Q: The target is the ACT domain of homoserine dehydrogenase from Methylobacillus glycogenes: YLRLRAVDKPGVLADVTRILGDRQISIDAMIQKEPQEGEDQADIIILTHVTVEKNMDDAIAAIEALPAISGKVTRLRM

The starting binder is a nanobody of 114 residues: QVQLQESGGGLVQAGGSLRLSCAASGSISDDDVVGWYRQAPGKQREFVAISWSGLESYAGSVKGRFTISRDNAKNTVYLQMNSLEPEDTAVYYCNVWIDERPYWGQGTQVTVSA

Modelled complex:
């Protein structure tokens, strides 16, 4: 379970999913909440399949390095 | 501390329907992520459905057959299961995220016979 804020523009989700896919992390579900009026950032929830913790840590670091990602990625363990 | 109680499971013939309920002891809002998961014997727990902020997502294996819903006034999450198949046999768990903390029910058994 990952929660993040990102700039609401094309290609951002593609970058996130590519980072997860490159590290063999399957996505079970993804929901993007539309930004509030006047905001250009969206809240995103990604439910991931069971994975090796090191691969998730590496993926989080890469996602946080994306220019469109605001702040840190919150990881919530199920 | 929130407690979740699933109900509505049981034995049903293939092609049948069941509706699962998950009653929460605390308030649930649209910003709280709710979901259903299942675990068959000898398998890892798998995702079934999730709902957040009026949006829904389903596992491919249940899409078109299962519907997640909620009634926030009753603090209850539902899973409507239609066109049940023997492969749907599992213990079904509800999950709610409140204040970034996960809460789980104890599960309800669903058994689908041929």
């Amino acid at each position: 379970y990952l929660r993040l804020r990102a700039v609401d523009k094309p290609g951002v989700l593609a970058d996130v999913t590519r980072i997860l896919g490159d590290r063999q992390i399957s996505i079970d579900a993804m929901i993007q909440k539309e930004p509030q009026e006047g905001e250009d950032q969206a809240d995103i929830i990604i439910l991931t399949h069971v994975t090796v913790e090191k691969n998730m840590d590496d993926a989080i670091a890469a996602i946080e390095a994306l220019p469109a990602i605001s702040g840190k990625v919150t990881r919530l363990r199920m | 501390q929130v407690q979740l109680q699933e109900s509505g499971g049981g034995l049903v013939q293939a092609g049948g329907s069941l509706r699962l309920s998950c009653a929460a002891s605390g308030s649930i809002s649209d910003d709280d992520v709710v979901g259903w998961y299942r675990q068959a014997p000898g398998k890892q727990r798998e995702f079934v459905a999730i709902s957040w902020s009026g949006l829904e997502s389903y596992a491919g294996s249940v899409k078109g057959r299962f519907t997640i819903s909620r009634d926030n006034a009753k603090n209850t999450v539902y899973l409507q299961m239609n066109s049940l198949e023997p492969e749907d046999t599992a213990v079904y768990y509800c999950n709610v995220w409140i204040d970034e903390r996960p809460y789980w029910g104890q599960g309800t058994q669903v058994t689908v016979s041929a």

Where is the site?

A: It lies mostly on the target's strands, including Y1, R3, I31, I45, L47, T74 and L76, along with loop residues such as K33 and M78. All structures and binding effects described here are computed, not measured in a laboratory. Numbering runs sequentially along each chain, not by an antibody scheme. Replacements are always in the binder, and each design is made from and compared with the best so far, called the parent.

Q: The first design makes E100Y in CDR3. Is binding better after it, or not?

A: The starting binder cannot be placed reliably on the target, so E100 has no known partners. Predicted binding is no better, just about unchanged. The placement stays uncertain with tyrosine, and the parent is kept.

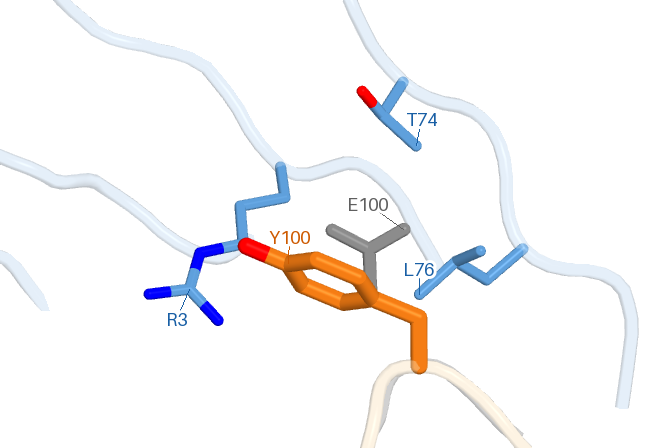
E100Y with target R3, T74 and L76, showing the old side chain in gray, the new one in orange and target residues in blue. The close-ups each come from a single predicted structure, whose polar contacts are dashed; only those that persist from model to model count as bonds in the text.

Q: Next come S53D and L55I in CDR2, with E100Q, all at positions without reliable contacts. Can they be regarded as beneficial?

A: No, they are predicted to be detrimental. This design has no settled position on the target either, so contacts cannot explain the decline.

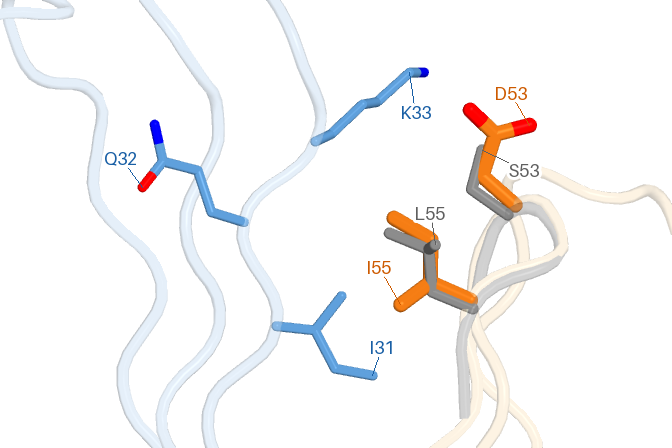
L55I and S53D with target I31, Q32 and K33.

Q: W97 in CDR3 also has no assignable partners. In short, what is the expected effect of W97I?

A: It is expected to enhance binding greatly, and this design becomes the parent. The binder now takes a defined position, with I97 against target Y1, L76 and M78. A compact, branched side chain probably fits this hydrophobic patch better than a bulky indole.

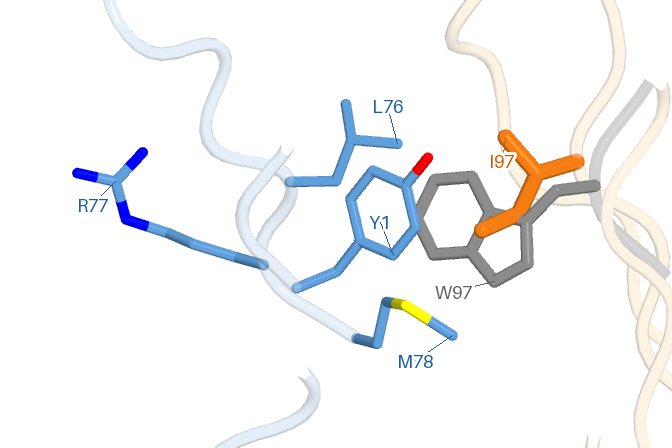
W97I with target Y1, L76, R77 and M78.

Q: With I97 resting on target Y1, L76 and M78, is I97L likely to make the binder stickier?

A: No, it is predicted to be less sticky. Leucine reaches the same residues, but binder E100 loses target T74, and binder I50 loses target L47 while Y37 gains it. The two side chains are isomers, so shape seems to matter, perhaps by altering how the binder sits.

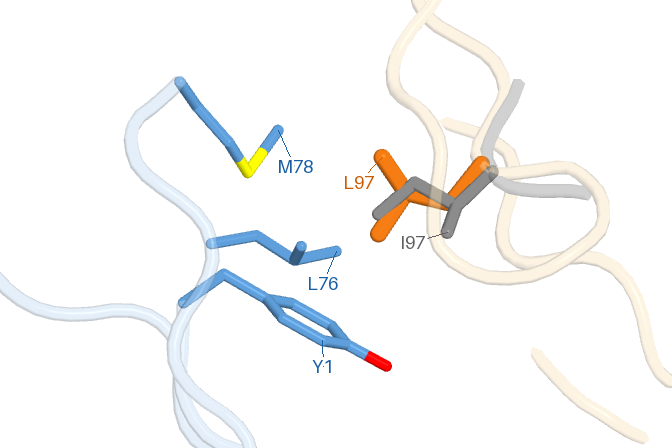
I97L with target Y1, L76 and M78.

Q: W52 in CDR2 lies across target I31, K33, D43, I44 and I45. Does the W52Y design lose affinity?

A: No, predicted affinity is preserved, and the parent stays. Tyrosine keeps much of the packing and hydrogen-bonds to target R3 and D43. Target K33 gains a hydrogen bond from binder S53 but loses its salt bridge with binder D31, so gains and losses may cancel.

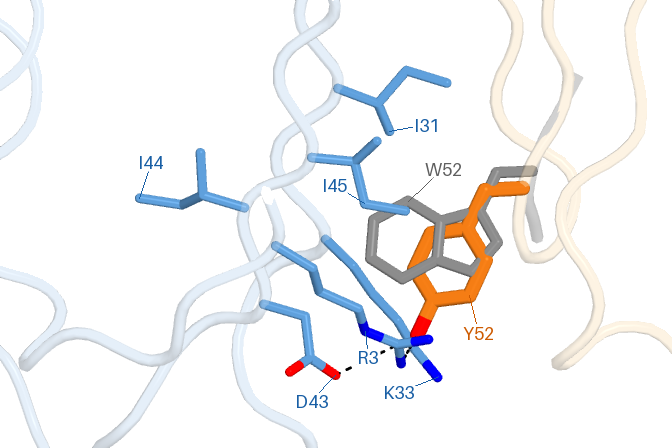
W52Y with target R3, I31, K33, D43, I44 and I45.

Q: E100 touches target T74 and hydrogen-bonds to it. What's the binding outcome of E100I?

A: A predicted reduction. Isoleucine still meets T74, but its side chain cannot form a hydrogen bond. This edge of the site appears to prefer a polar, perhaps acidic, partner.

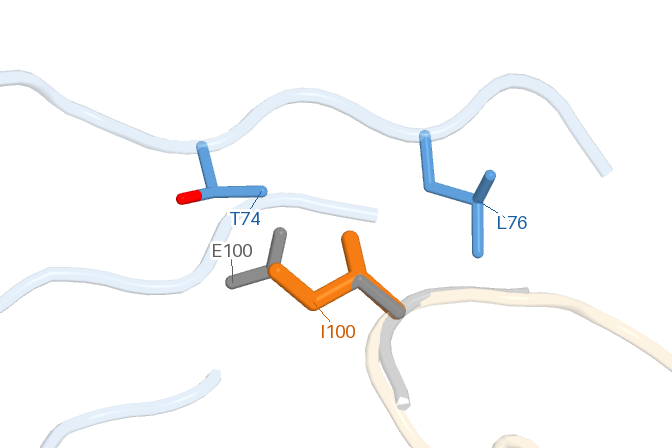
E100I with target T74 and L76.

Q: P102 in CDR3 only grazes target L76. Is binding better after P102I, or not?

A: Better, yes, in the prediction, and P102I joins W97I in the parent. I102 lies against both target L76 and M78, although binder I97 gives up M78. Isoleucine likely covers more of this nonpolar surface than the short proline ring can.

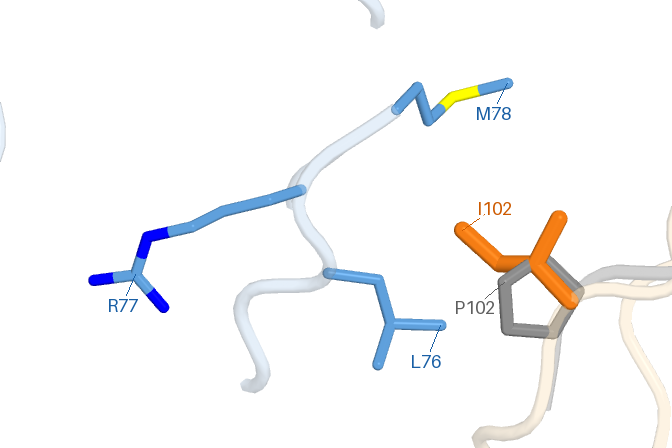
P102I with target L76, R77 and M78.

Q: In this parent, I50 of CDR2 touches target L47, W52 spans target R3, I31, K33 and D43 to I45, and E100 bonds to target T74. Can I50W, W52M and E100T together be regarded as beneficial?

A: No, they are predicted to be severely detrimental. The binder no longer has a dependable placement. Tryptophan at 50 might crowd the interface, but the blame cannot be assigned to any one replacement.

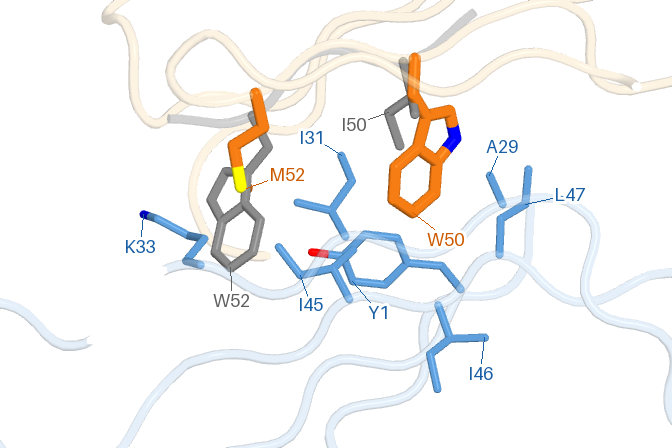
W52M and I50W with target Y1, A29, I31, K33, I45, I46 and L47.

Q: Given that broad footprint of W52, what is the expected effect of W52A alone?

A: Essentially no effect is expected, so the parent stays. Alanine only brushes target I31, K33 and I45, but binder Y37 and I50 pick up target L47 and I31 respectively, and binder S53 hydrogen-bonds to target K33. These neighbours may compensate, making the large ring dispensable despite all it touches.

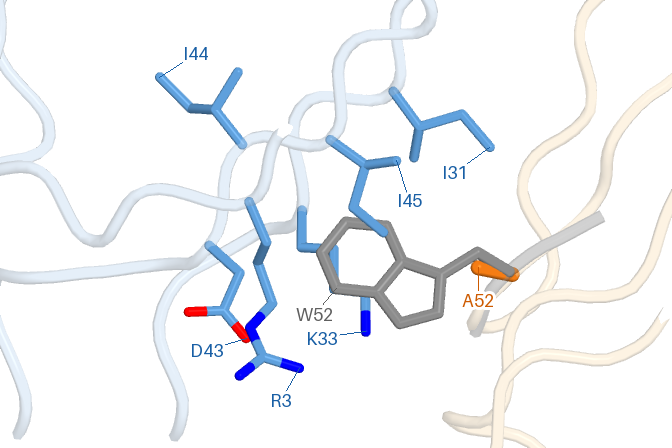
W52A with target R3, I31, K33, D43, I44 and I45.

Q: V33 in CDR1 meets target Y1 and I45, E100 meets target T74, and I102 covers target L76 and M78. Are V33L, E100D and I102S likely to make the binder stickier?

A: No, less sticky is the prediction. L33 keeps the same partners and D100 forms a salt bridge with target R3, while S102 keeps L76 but loses M78. Reduced hydrophobic cover at 102 is a plausible cause, though this design does not isolate it.

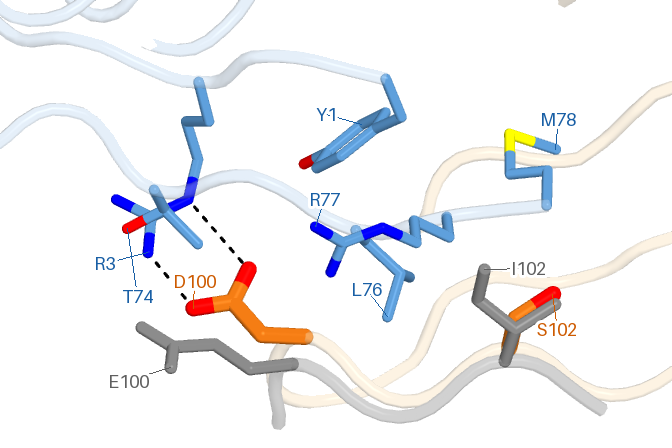
E100D and I102S with target Y1, R3, T74, L76, R77 and M78.

Q: E100D alone shortens the acid that hydrogen-bonds to target T74. Does this design lose affinity?

A: No, modelled affinity holds about level, and the parent is retained. D100 trades T74 for contact with target L76 and a salt bridge to target R3. Binder D31 and W52 both lose R3, so this looks like an exchange of partners with no net gain.

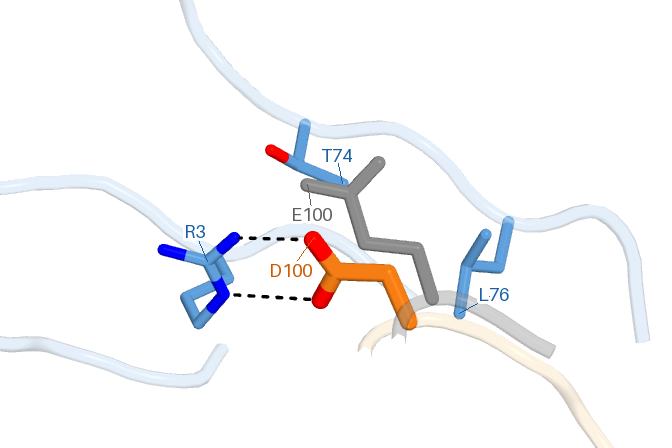
E100D with target R3, T74 and L76.

Q: W52 covers the area around target K33 and I45, L55 touches target I31, and I102 sits on target L76 and M78. What's the binding outcome of W52Y, L55P and I102P?

A: A large predicted reduction. Y52 hydrogen-bonds to target R3 and D43, and P55 still meets I31, but P102 hardly reaches L76. W52Y is neutral in an earlier parent, so suspicion falls on undoing the gain at 102, and possibly on proline constraining CDR2.

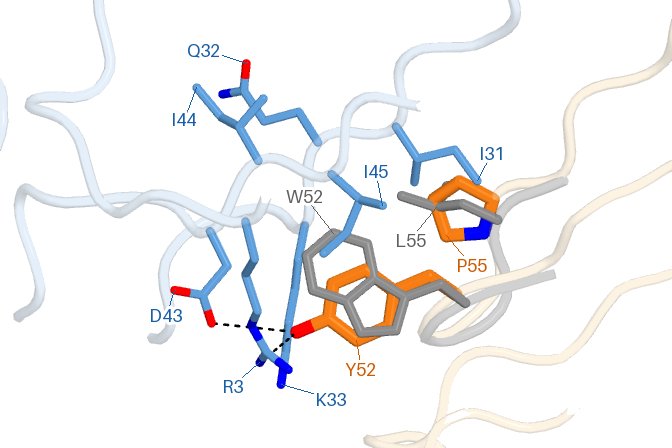
W52Y and L55P with target R3, I31, Q32, K33, D43, I44 and I45.

Q: D31 in CDR1 forms salt bridges with target R3 and K33. Is binding better after D31E, or not?

A: Not better; it is computed to be about the same, and D31 stays. Glutamate keeps only the bridge to K33, which suggests that the link from this position to R3 contributes little.

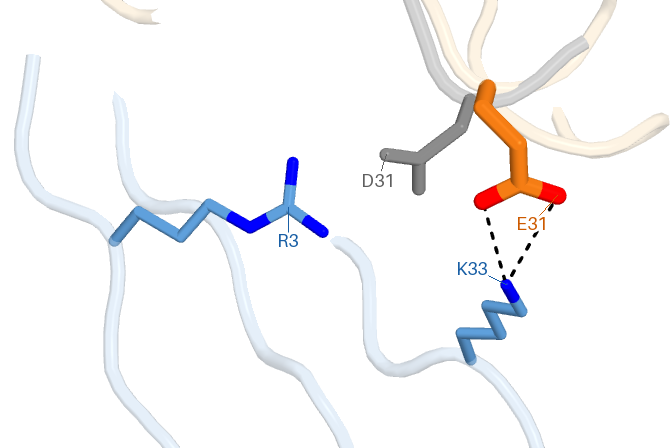
D31E with target R3 and K33.

Q: S57 in CDR2 touches target I31, I97 rests on target Y1 and L76, and E100 bonds to target T74. Can S57V, I97W and E100L be regarded as beneficial?

A: No, they are predicted to be highly detrimental. V57 keeps I31 and W97 spreads onto target R3 and I45, while L100 merely skims target T74 and L76. Binder I102 also loses target M78. Both bulk at 97 and loss of the acid at 100 probably hurt, in line with the earlier single replacements.

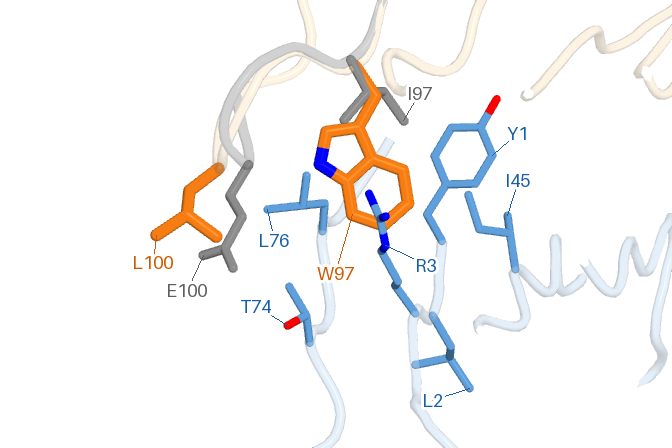
I97W and E100L with target Y1, L2, R3, I45, T74 and L76.

Q: N95 in CDR3 scarcely reaches target M78, while W52 has its broad footprint and E100 its bond to target T74. Briefly, what is the expected effect of W52A, N95F and E100D?

A: They are expected to enhance binding, and all three enter the parent. F95 presses against M78, D100 pairs with target R3, and beside the small A52, binder S53 hydrogen-bonds to target K33. W52A and E100D are each neutral alone, which points to the phenyl ring meeting methionine, although the replacements may also cooperate.

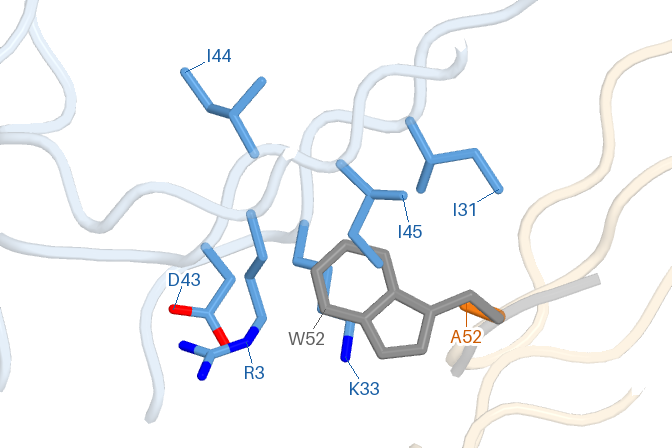
W52A with target R3, I31, K33, D43, I44 and I45.

Q: I102 still covers target L76 and M78. Is I102S alone likely to make the new parent stickier?

A: No, it is modelled as less sticky. Serine makes only glancing contact with both. Binder I97 regains M78, but that apparently cannot make up for a substantial hydrophobic side chain at 102.

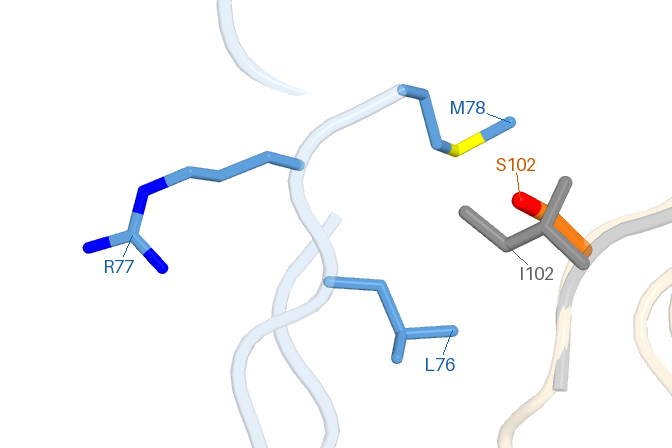
I102S with target L76, R77 and M78.

Q: A52 lightly brushes target I31, K33 and I45, L55 meets target I31, and D100 engages target R3 and T74. Does a design with A52M, L55Y and D100I lose affinity?

A: Yes, much predicted affinity is lost. M52 makes fuller contact and Y55 hydrogen-bonds to the backbone of target E34, but I100 has no salt bridge. Binder R45 and S53 also lose hydrogen bonds to target M78 and K33. These polar losses may outweigh the added packing, though no single replacement is isolated.

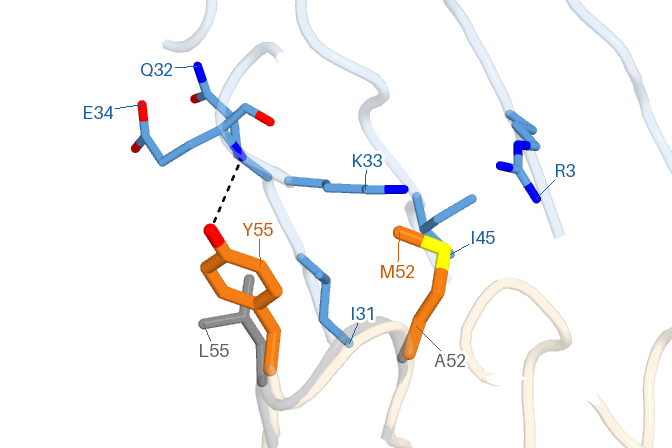
L55Y and A52M with target R3, I31, Q32, K33, E34 and I45.

Q: L55 lies on target I31, F95 on target M78, and I97 on target Y1 and L76. What's the binding outcome of L55E, F95N and I97A?

A: A steep predicted reduction. E55 still touches I31, but N95 nearly lets go of M78 and A97 retains only Y1. Thinning the hydrophobic face of CDR3 is a likely cause, and a charge beside the nonpolar I31 may add to it.

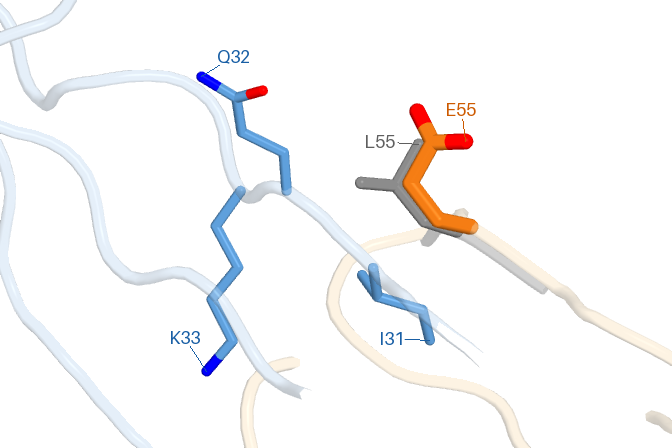
L55E with target I31, Q32 and K33.

Q: D100 forms a salt bridge with target R3 and leans on target T74. Is binding better after D100Q, or not?

A: It is not; predicted binding is worse. Glutamine keeps T74 but loses the salt bridge. Polarity alone seems insufficient here, with the negative charge likely doing the work.

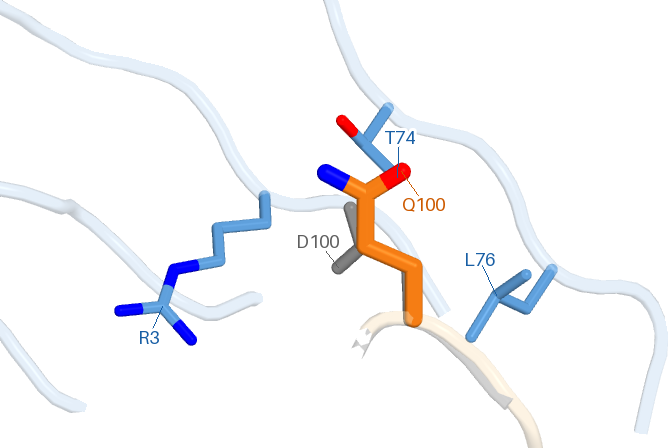
D100Q with target R3, T74 and L76.

Q: Which design is best overall?

A: The one carrying W52A, N95F, W97I, E100D and P102I. It is predicted to bind far better than the start, with moderate confidence in the modelled interface. Its sequence is: QVQLQESGGGLVQAGGSLRLSCAASGSISDDDVVGWYRQAPGKQREFVAISASGLESYAGSVKGRFTISRDNAKNTVYLQMNSLEPEDTAVYYCFVIIDDRIYWGQGTQVTVSA

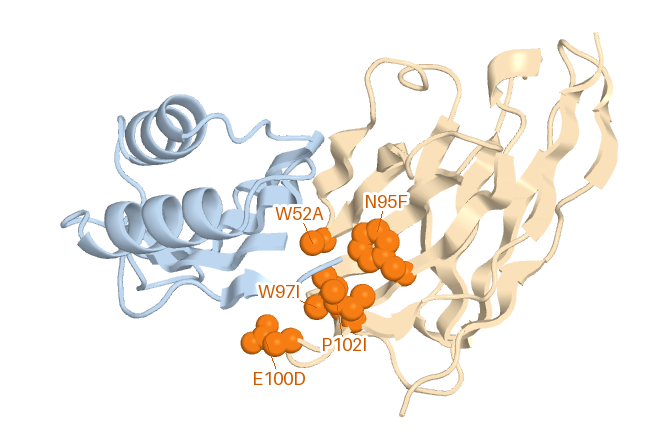
The final complex, with the target in pale blue, the binder in pale orange and side chains that differ from the start as orange spheres.

Q: What does this target want from a binder?

A: The predictions favor a well-fitted hydrophobic CDR3 over target Y1, L76 and M78: isoleucine at 97 and 102, and probably phenylalanine at 95. Beside it they favor an acid at 100, either aspartate pairing with target R3 or glutamate bonding to target T74.

The framework supports this in the model, with binder Y37 and F47 on target L47, and binder R45 and W104 at target M78. In CDR2, I50 and L55 cover target I31, and S53 bonds to target K33. Binder position 52 tolerates tryptophan, tyrosine or alanine, and position 31 accepts either acid.

The predictions argue against tryptophan or leucine at 97, serine or proline at 102, and uncharged residues at 100. Alanine at 97, tryptophan at 50, and proline or glutamate at 55 also warrant caution, although they appear only alongside other replacements.